Notes on a nanobody against a DUF2170 domain-containing protein

Target, a DUF2170 domain-containing protein from Gammaproteobacteria (possibly one domain of it): MNTQDLAIRFSELNGYQGYDFDCQLIPGDTDVLQIVVSDFEELPVYISTTETQILCISYLWSEDEVEQAKRAEMMELMLEINIPMPLSAFSKIGDKYVIFGALMADSSFEDIVHEVITLAENSVEAISAMTDFLK
Starting binder, a nanobody of 117 residues: QVQLQESGGGLVQPGGSLRLSCAASGFTFSLYRMRWYRQAPGEEREFVAFILAASGVTNYADSVKGRFTISRDNGKNTLYLQMNSLKPEDTAVYFCVAIDGFANKSWGQGTQVTVSS

Predicted starting complex, target first:
Amino acid sequence: MNTQDLAIRFSELNGYQGYDFDCQLIPGDTDVLQIVVSDFEELPVYISTTETQILCISYLWSEDEVEQAKRAEMMELMLEINIPMPLSAFSKIGDKYVIFGALMADSSFEDIVHEVITLAENSVEAISAMTDFLK
Amino acid sequence: QVQLQESGGGLVQPGGSLRLSCAASGFTFSLYRMRWYRQAPGEEREFVAFILAASGVTNYADSVKGRFTISRDNGKNTLYLQMNSLKPEDTAVYFCVAIDGFANKSWGQGTQVTVSS
């Protein structure tokens, strides 16, 4: 299921567990689907697909926002949180701190929707929990 | 194109109050995270406050907690900073910052706040 197929499937959802979804394809070298989940509009989820996986990503903050004296402590805490945080893990892409979830390429649409909602919820909690490390 | 214009700065005595505004245009305001930063003469820019409107989460630099309040009105595409109990160390240029879904920042031009007796 590619990003265009997912966009159609998400647009055909008539609410899911009390959430609405707004989807937009972002053109580029690799197609990316932006999903805005109701109640979490400021922290969209970005979906890309490969032959092996569906990757869901939310962007949290950039490196220039990190208090450098606390950077090592922040990264240690992120590693510790990766285990109890459901269906999501902290990582970096270039200068951006993210949380992400990876699904098998043949995952059901329902599992993909559940991952998107969980990632949106976790992104809000991550911003709230990590403010002491930011400047 | 993201456009941010701060206003409401000025000269005020210690203990006074100011309300800063940041008018936003050229983007869907409700989809952006918003922050205030400030820069004192000869210093680096420093964080003041942020608001995550969807969840109601706010946070403040320790130096302004209890004195400053960040808020936003998505119907007016405007970010606010209420500054009370102002001190000389609050003297700075104050910047409005909008953060997109990729965590990229767009900066306003700034508004000068001067606190002196």

Every structure and every outcome below was computed, not measured in a laboratory, and whether any of these designs really binds is unknown. Residues are numbered sequentially along each chain.

The modelled site on the target mixed acidic residues (Glu41, Glu42, Asp64, Glu65) with greasy and aromatic ones (Leu43, Val124, Ile127, Tyr46, Tyr59, Trp61). In the starting binder, CDR1 placed Arg33 against Glu42 and Leu43 and Arg35 in a salt bridge with Glu65. CDR2 laid Leu52 over Glu42, Leu43, Val124 and Ile127. CDR3 ran beside Tyr46, Tyr59, Trp61 and Lys96, with its Lys105 paired to Asp64. Replacements were tried in turn, each on the parent sequence, meaning the best design so far.

The first variant combined Arg33 to Leu (CDR1) with Ala53 to Asn (CDR2). Grafting the pair onto the parent sequence was predicted to loosen its grip on the target severely, so the parent stayed as it was. Arg33 had also hydrogen-bonded to the backbone of the target's Tyr59 and Leu60, while Ala53 bonded to Glu42 through its own backbone. The new contacts could not be modelled reliably. Leucine cannot make Arg33's hydrogen bonds, a likely part of the problem, though the pair was not separated.

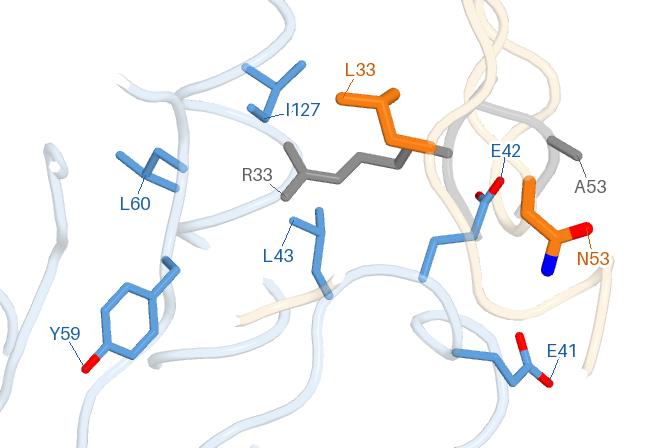
Close-up of Arg33 to Leu and Ala53 to Asn, laid onto the parent's pose, near the target's Glu42, Leu43, Tyr59 and Leu60; old side chains are gray, new ones orange and target residues blue. Only one of the repeated predictions is pictured each time, with dashes for its possible hydrogen bonds; the text goes by what most predictions agree on, which may be fewer bonds.

The next variant carried Leu31 to Ile in CDR1, with Gly101 to Asp and Ala103 to Gly in CDR3. Modelled in complex with the target, it was seemingly a much weaker binder, and it was set aside. Leu31 had rested on Glu41, Gly101 had made a backbone hydrogen bond to Tyr46, and Ala103 had touched Trp61 and bonded to Lys96 through its backbone. Glycine has no side chain to offer Trp61, which may have contributed, but no trustworthy placement emerged and the three effects cannot be divided.

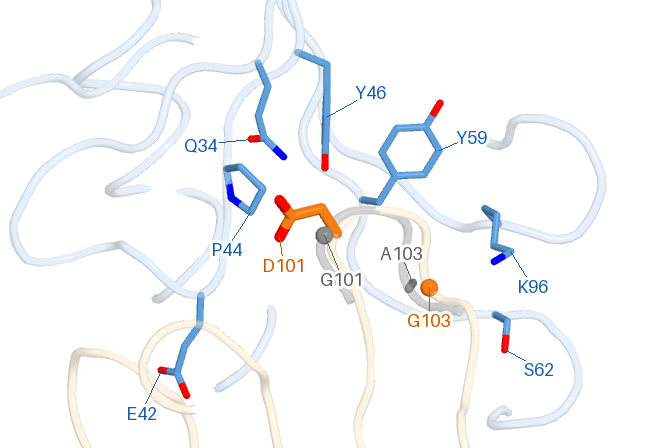
Close-up of Gly101 to Asp and Ala103 to Gly, laid onto the parent's pose, near the target's Tyr46, Tyr59 and Lys96.

A single replacement followed in CDR1, Arg35 to Phe. In comparison to the parent sequence, this binder showed a predicted loss of affinity for the target, and the parent was kept. Arg35 had formed a salt bridge with Glu65; Phe35 held no steady contact with the target, and the binder's Leu52 also lost its touch on Leu43. The simplest inference is that an uncharged ring cannot replace a positive charge facing an acid.

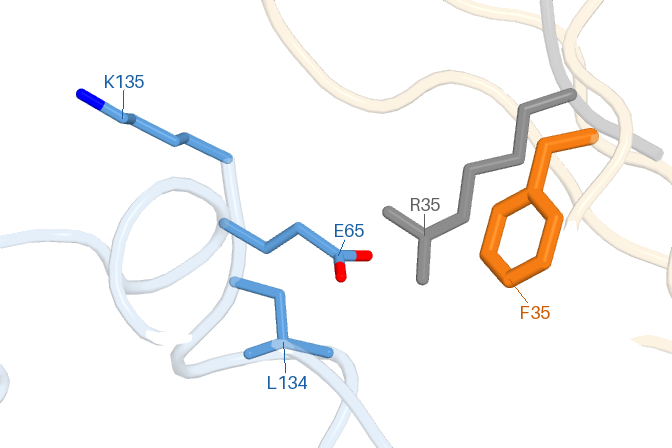
Close-up of Arg35 to Phe near the target's Glu65, Leu134 and Lys135.

Binding was then evaluated for Ala54 to Ile and Asn59 to Tyr, both in CDR2, together with Gly101 to Leu in CDR3; the combination was predicted to hurt binding badly. The parent sequence was unchanged. Ala54 had bonded to Glu42 through its backbone, Asn59 had hydrogen-bonded to Thr131, and Gly101 had bonded to Tyr46. All three newcomers are bulkier, so crowding is a plausible cause, but their modelled positions were too uncertain to show which mattered.

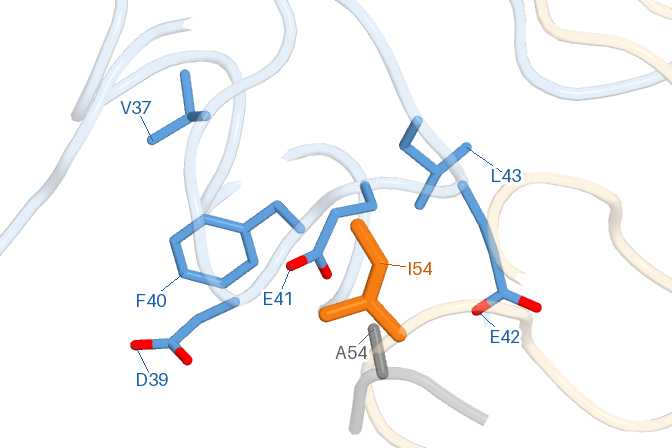
Close-up of Ala54 to Ile, laid onto the parent's pose, near the target's Glu41, Glu42 and Leu43.

Two neighbours in CDR3 changed next: Phe102 to Asn and Ala103 to Leu. Applied to the parent sequence, they were predicted to disfavor binding, and were not carried forward. Phe102 had lain against Tyr46 and Tyr59; Asn102 kept only its backbone hydrogen bond to Lys96. Leu103, by contrast, reached Tyr59, Leu60, Trp61, Ser62 and Lys96. Elsewhere the salt bridge from the binder's Arg72 to Glu42 disappeared, as did Gly101's bond to Tyr46. Losing an aromatic ring beside two tyrosines may have outweighed the leucine's new contacts.

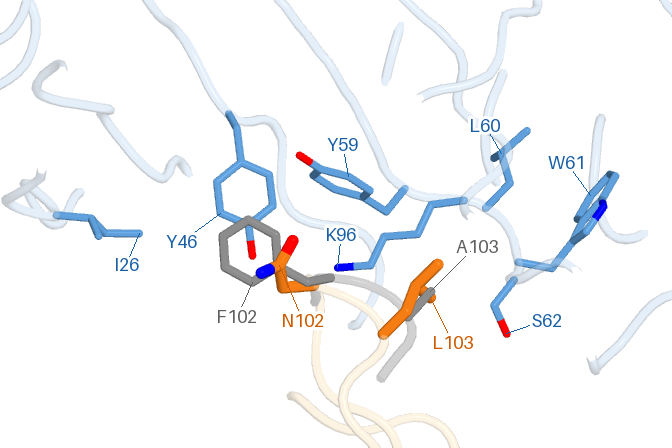
Close-up of Phe102 to Asn and Ala103 to Leu near the target's Tyr46, Tyr59, Leu60, Trp61 and Lys96.

The following variant tested one CDR1 position alone: Arg33 to Gln. Grafting it onto the parent sequence was predicted to loosen the grip on the target by a large margin, so the parent stood. Glutamine is polar and can hydrogen-bond, but it is shorter than arginine and uncharged. Beside Glu42, that missing charge is a reasonable explanation, although Gln33 could not be placed with confidence.

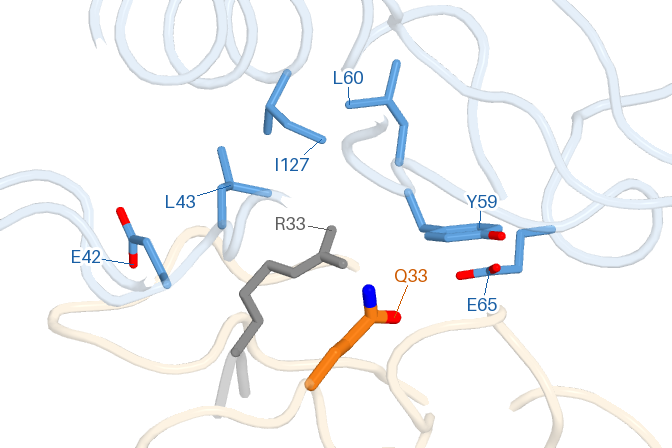
Close-up of Arg33 to Gln near the target's Glu42, Leu43, Tyr59 and Leu60.

Arg33 to Tyr then appeared with two CDR2 replacements, Leu52 to Lys and Ala54 to Lys. Modelled in complex with the target, this variant was seemingly a far weaker binder, and the parent sequence was retained. Leu52 had covered the greasy surface of Leu43, Val124 and Ile127, where a charged lysine would be expected to sit poorly. Arg33's contacts were at stake too, so the loss belongs to the set, and the modelled interface was unreliable.

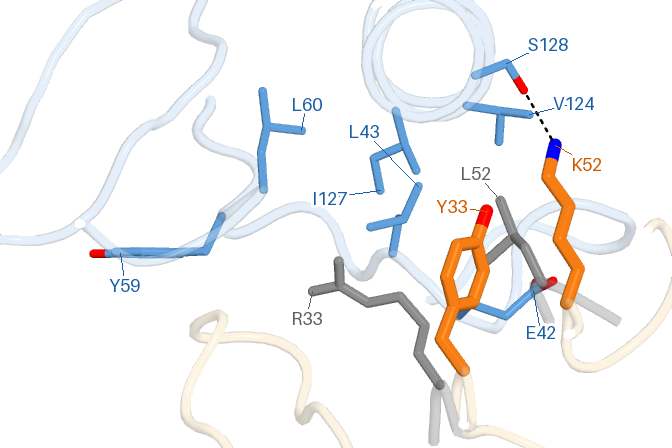
Close-up of Arg33 to Tyr and Leu52 to Lys near the target's Glu42, Leu43, Val124 and Ile127.

Next came Phe50 to Arg in CDR2 with Lys105 to Asn in CDR3. In comparison to the parent sequence, the binder carrying both showed a large predicted loss of affinity, and it was dropped. Phe50 had rested on Ile127, while Lys105 had paired with Asp64 and lain along Glu65. Asparagine has no charge with which to answer those acids, a likely handicap, but the two replacements were never separated and neither new contact was clear.

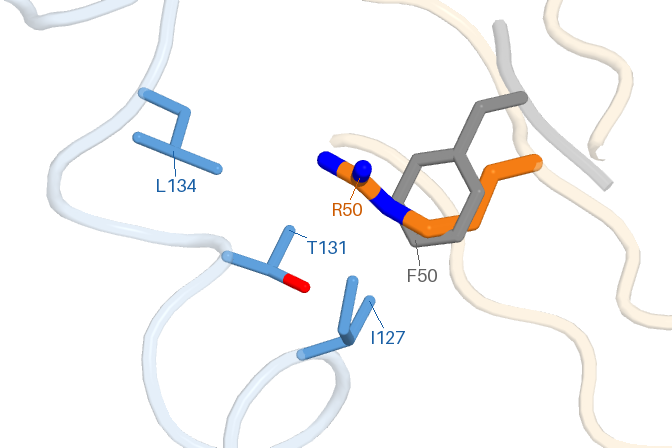
Close-up of Phe50 to Arg near the target's Ile127, Thr131 and Leu134.

Binding was evaluated for Leu31 to Asp and Arg33 to Lys in CDR1, with Lys105 to Leu in CDR3; the trio was predicted to hurt binding greatly. The parent sequence remained. Asp31 would put a negative charge near Glu41, and Leu105 would remove a positive one from Asp64. Both changes run against the charge of an acidic surface, which may explain the result, though the interface itself could not be modelled dependably.

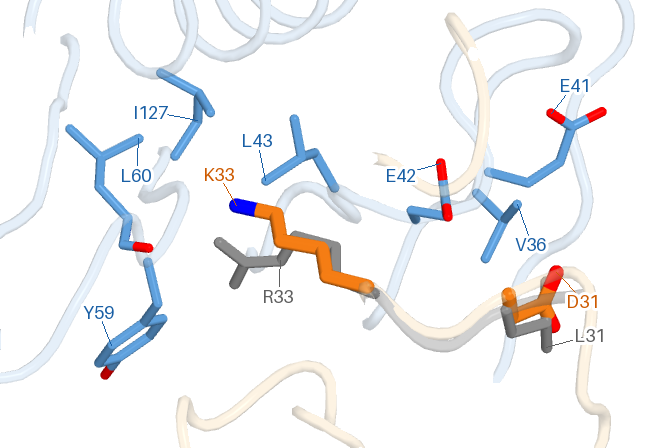
Close-up of Leu31 to Asp and Arg33 to Lys, laid onto the parent's pose, near the target's Glu41, Glu42, Leu43 and Tyr59.

Gly101 to Ile, in CDR3, was tried by itself. Applied to the parent sequence, it was predicted to disfavor binding strongly, and it went no further. Gly101 had met Tyr46 through a backbone hydrogen bond. Isoleucine adds a branched side chain where there had been none, and the likeliest inference is that this part of the loop has little room for it. No dependable contact was modelled for Ile101.

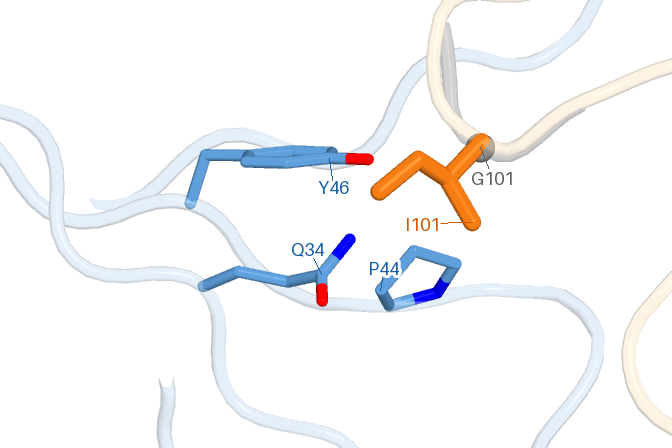
Close-up of Gly101 to Ile, laid onto the parent's pose, near the target's Gln34, Pro44 and Tyr46.

Leu52 to Asp in CDR2 was joined by Phe102 to Ile in CDR3. Grafting both onto the parent sequence was predicted to loosen its grip on the target drastically, and the parent was kept. Asp52 would set a negative charge beside Glu42 and against the greasy Leu43, Val124 and Ile127, an unfavorable match on both counts. Ile102 would remain greasy but lose the aromatic ring near Tyr46 and Tyr59. The shares of blame are unknown, and the modelled contacts were not trustworthy.

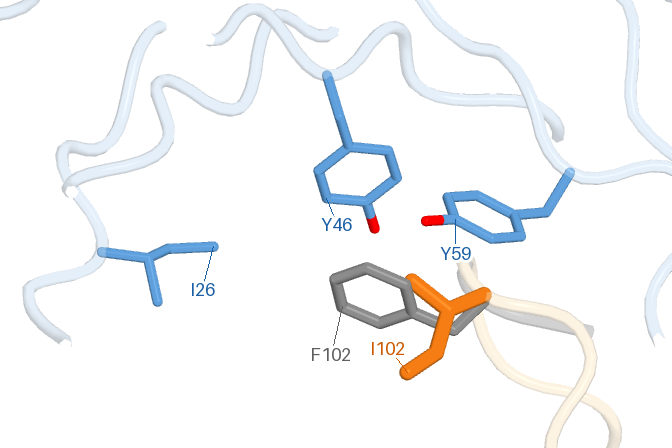
Close-up of Phe102 to Ile near the target's Ile26, Tyr46 and Tyr59.

Another single replacement fell in CDR2: Ile51 to Arg. Modelled in complex with the target, this variant was seemingly a stronger binder, and it became the new parent sequence. The contacts do not explain why. Residue 51 came only marginally near Glu42 both before and after, and Leu52 even lost its contact with Leu43. A positive charge in the neighbourhood of acidic residues may help without direct touch, but that is only an inference.

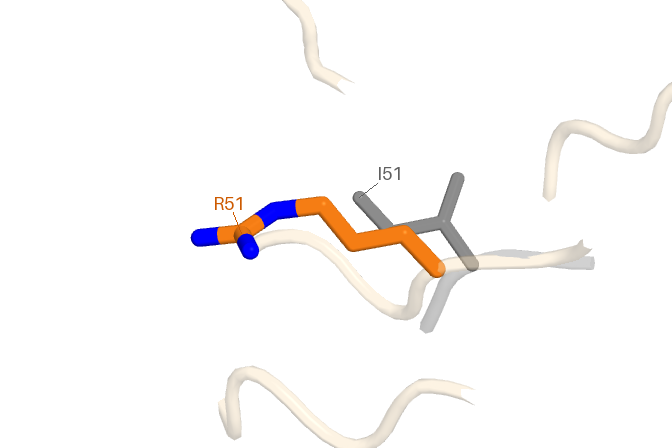
Close-up of Ile51 to Arg, with no target residue close enough to be drawn.

On that new parent, two adjacent CDR1 residues changed: Ser30 to Arg and Leu31 to Lys. In comparison to the parent sequence, the binder carrying them showed a predicted gain in affinity for the target, and it became the parent in turn. Ser30 had hardly met Glu41 and Glu42; Arg30 formed a salt bridge with Glu41. Leu31 had lain on Val36 and Glu41; Lys31 formed a salt bridge with Asp22. Opposite charges meeting is the natural explanation, though the pair was not split.

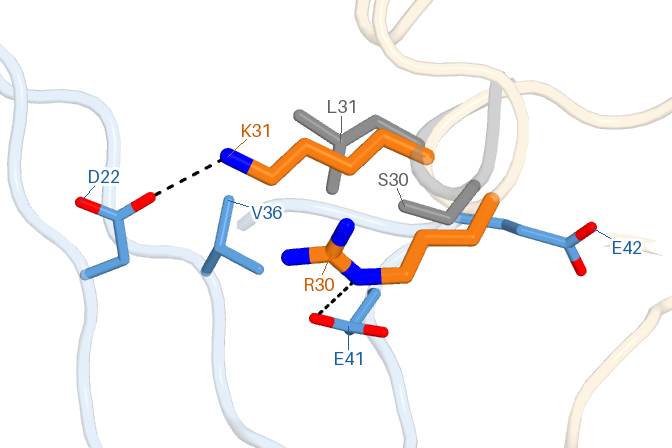
Close-up of Ser30 to Arg and Leu31 to Lys near the target's Asp22, Val36, Glu41 and Glu42.

Binding was evaluated for Tyr32 to Phe and Arg33 to Lys, again neighbours in CDR1, which together were predicted to hurt binding severely. The parent sequence was not altered. Residue 32 only skirted Glu42 in either form. Lys33 stayed near Glu42, Leu43, Tyr59, Leu60 and Ile127 but made only faint contact, without Arg33's hydrogen bonds. Lysine keeps the positive charge, so charge alone may not be enough at position 33.

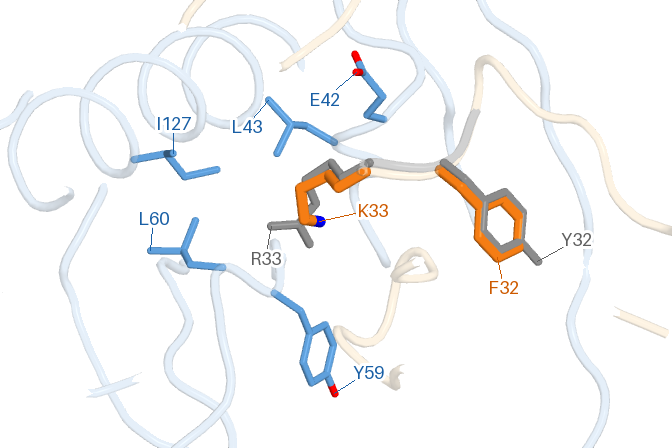
Close-up of Tyr32 to Phe and Arg33 to Lys near the target's Glu42, Leu43, Tyr59, Leu60 and Ile127.

The next variant held Arg30 to Phe and Arg33 to Leu in CDR1, plus Phe50 to Pro in CDR2. Applied to the parent sequence, the three were predicted to disfavor binding by a wide margin, and were left behind. Two positive charges facing Glu41 and Glu42 vanished together, which probably counted against the variant. Phe50's contact with Ile127 was also at risk, and no secure arrangement was found from which to weigh the three.

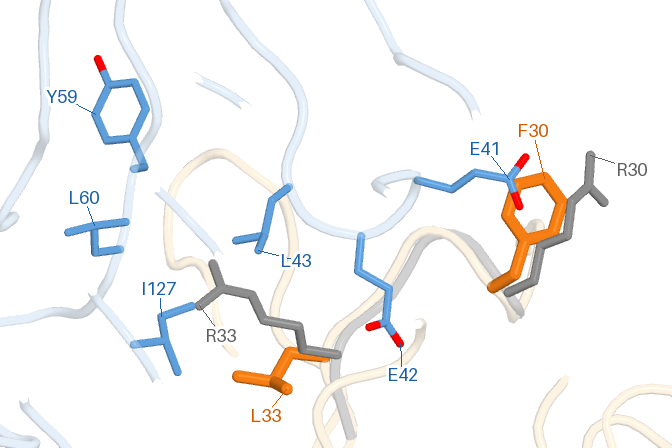
Close-up of Arg30 to Phe and Arg33 to Leu, laid onto the parent's pose, near the target's Glu41, Glu42, Leu43, Tyr59 and Leu60.

In CDR3, Ala103 to Gly was combined with Lys105 to Pro. Grafting these onto the parent sequence was predicted to loosen its grip on the target greatly, so the parent held. By this stage Lys105 formed salt bridges with both Asp64 and Glu65 and a hydrogen bond to Ser62. Proline can offer none of these through its side chain, a plausible reason for the loss, but Gly103 came with it and the new contacts were uncertain.

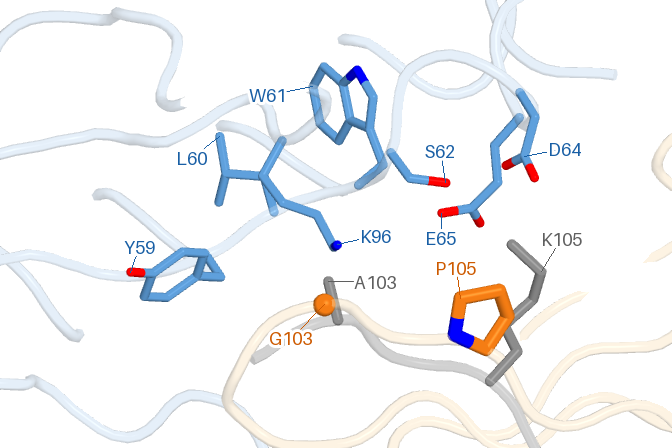
Close-up of Ala103 to Gly and Lys105 to Pro near the target's Trp61, Ser62, Asp64, Glu65 and Lys96.

Gly101 to Val and Asn104 to Val, also in CDR3, came next. Modelled in complex with the target, the variant was seemingly a much weaker binder, and the parent sequence was kept. Asn104 had hydrogen-bonded to the target's Lys96, which a valine side chain cannot do, and Val101 again put bulk in place of glycine. Either could be responsible; the model gave no firm position for them.

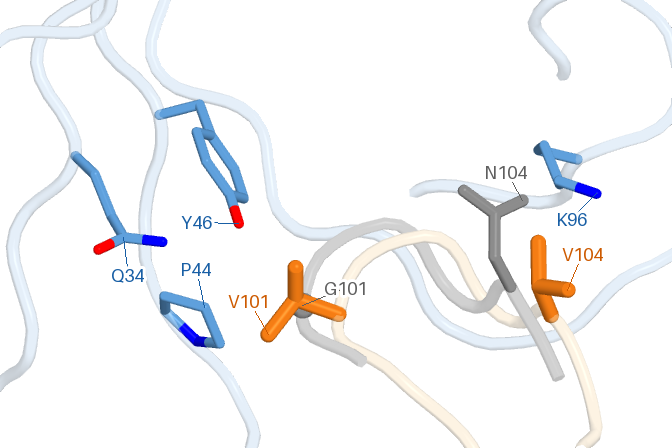
Close-up of Gly101 to Val and Asn104 to Val near the target's Pro44, Tyr46 and Lys96.

The last variant joined Asn59 to Ile in CDR2 with Ile99 to Val and Ala103 to Leu in CDR3. In comparison to the parent sequence, it showed a predicted gain in affinity for the target, and it was carried forward. Ile59 touched Leu134 as well as Thr131, and Leu103 spread over Tyr59, Leu60, Trp61 and Lys96. Val99 made no steady contact. Arg35 gained a hydrogen bond to the backbone of Lys135, while Phe50 lost Ile127. Wider greasy contact may account for the gain, but the three were not tested apart.

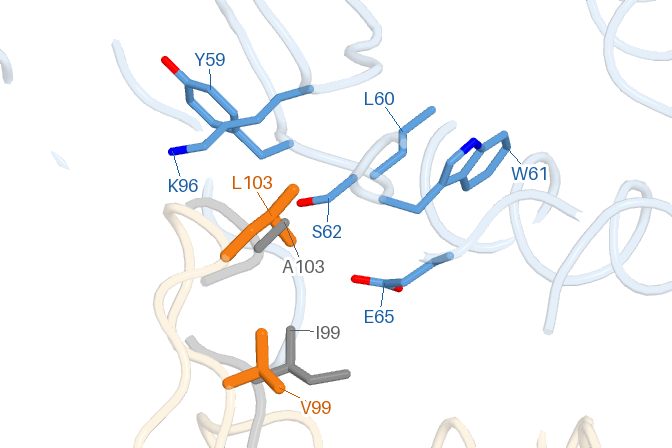
Close-up of Ile99 to Val and Ala103 to Leu near the target's Tyr59, Leu60, Trp61, Glu65 and Lys96.

That variant was the best overall, predicted to bind far better than the starting binder. It carries Arg30, Lys31, Arg51, Ile59, Val99 and Leu103.

Final binder: QVQLQESGGGLVQPGGSLRLSCAASGFTFRKYRMRWYRQAPGEEREFVAFRLAASGVTIYADSVKGRFTISRDNGKNTLYLQMNSLKPEDTAVYFCVAVDGFLNKSWGQGTQVTVSS

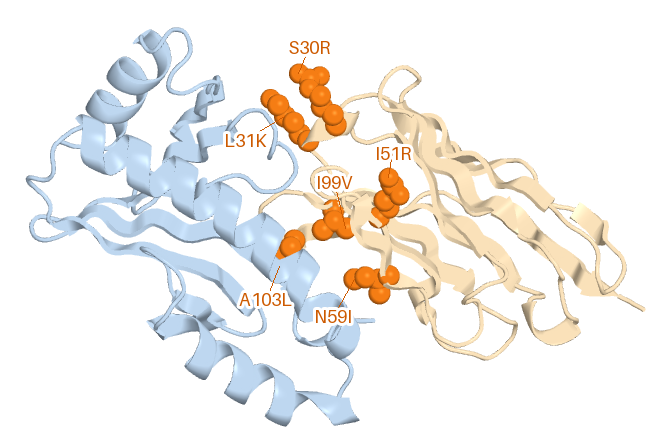
The whole final complex, with the target pale blue, the binder pale orange and the side chains that differ from the start shown as orange spheres.

What does this target want from a binder? The predictions favor positive charge in CDR1 facing its acids: Arg30 toward Glu41, Lys31 toward Asp22, Arg33 toward Glu42 and Arg35 toward Glu65. Position 33 is the most demanding. Glutamine failed there in prediction on its own, and leucine, tyrosine and lysine did so in company, so arginine is the one to keep. Arg35 has support from a single replacement, as does Arg51, though the latter's benefit remains unexplained.

In CDR2, a greasy Leu52 suits Leu43, Val124 and Ile127; the variants with lysine or aspartate there fared badly, always alongside other changes. Ile59 came with a gain, again in company.

In CDR3, the predictions favor glycine at 101, where isoleucine alone was costly and every other substitute sat in a weakened variant. They also favor an aromatic Phe102 beside Tyr46 and Tyr59, and Lys105 facing Asp64 and Glu65, though neither was tested alone. Leu103 appeared in one weaker variant, without Phe102, and in one stronger variant, with it, so its value may depend on its neighbours. Above all, avoid stripping positive charge from the acidic patches, placing charge on the greasy one, or adding bulk at Gly101.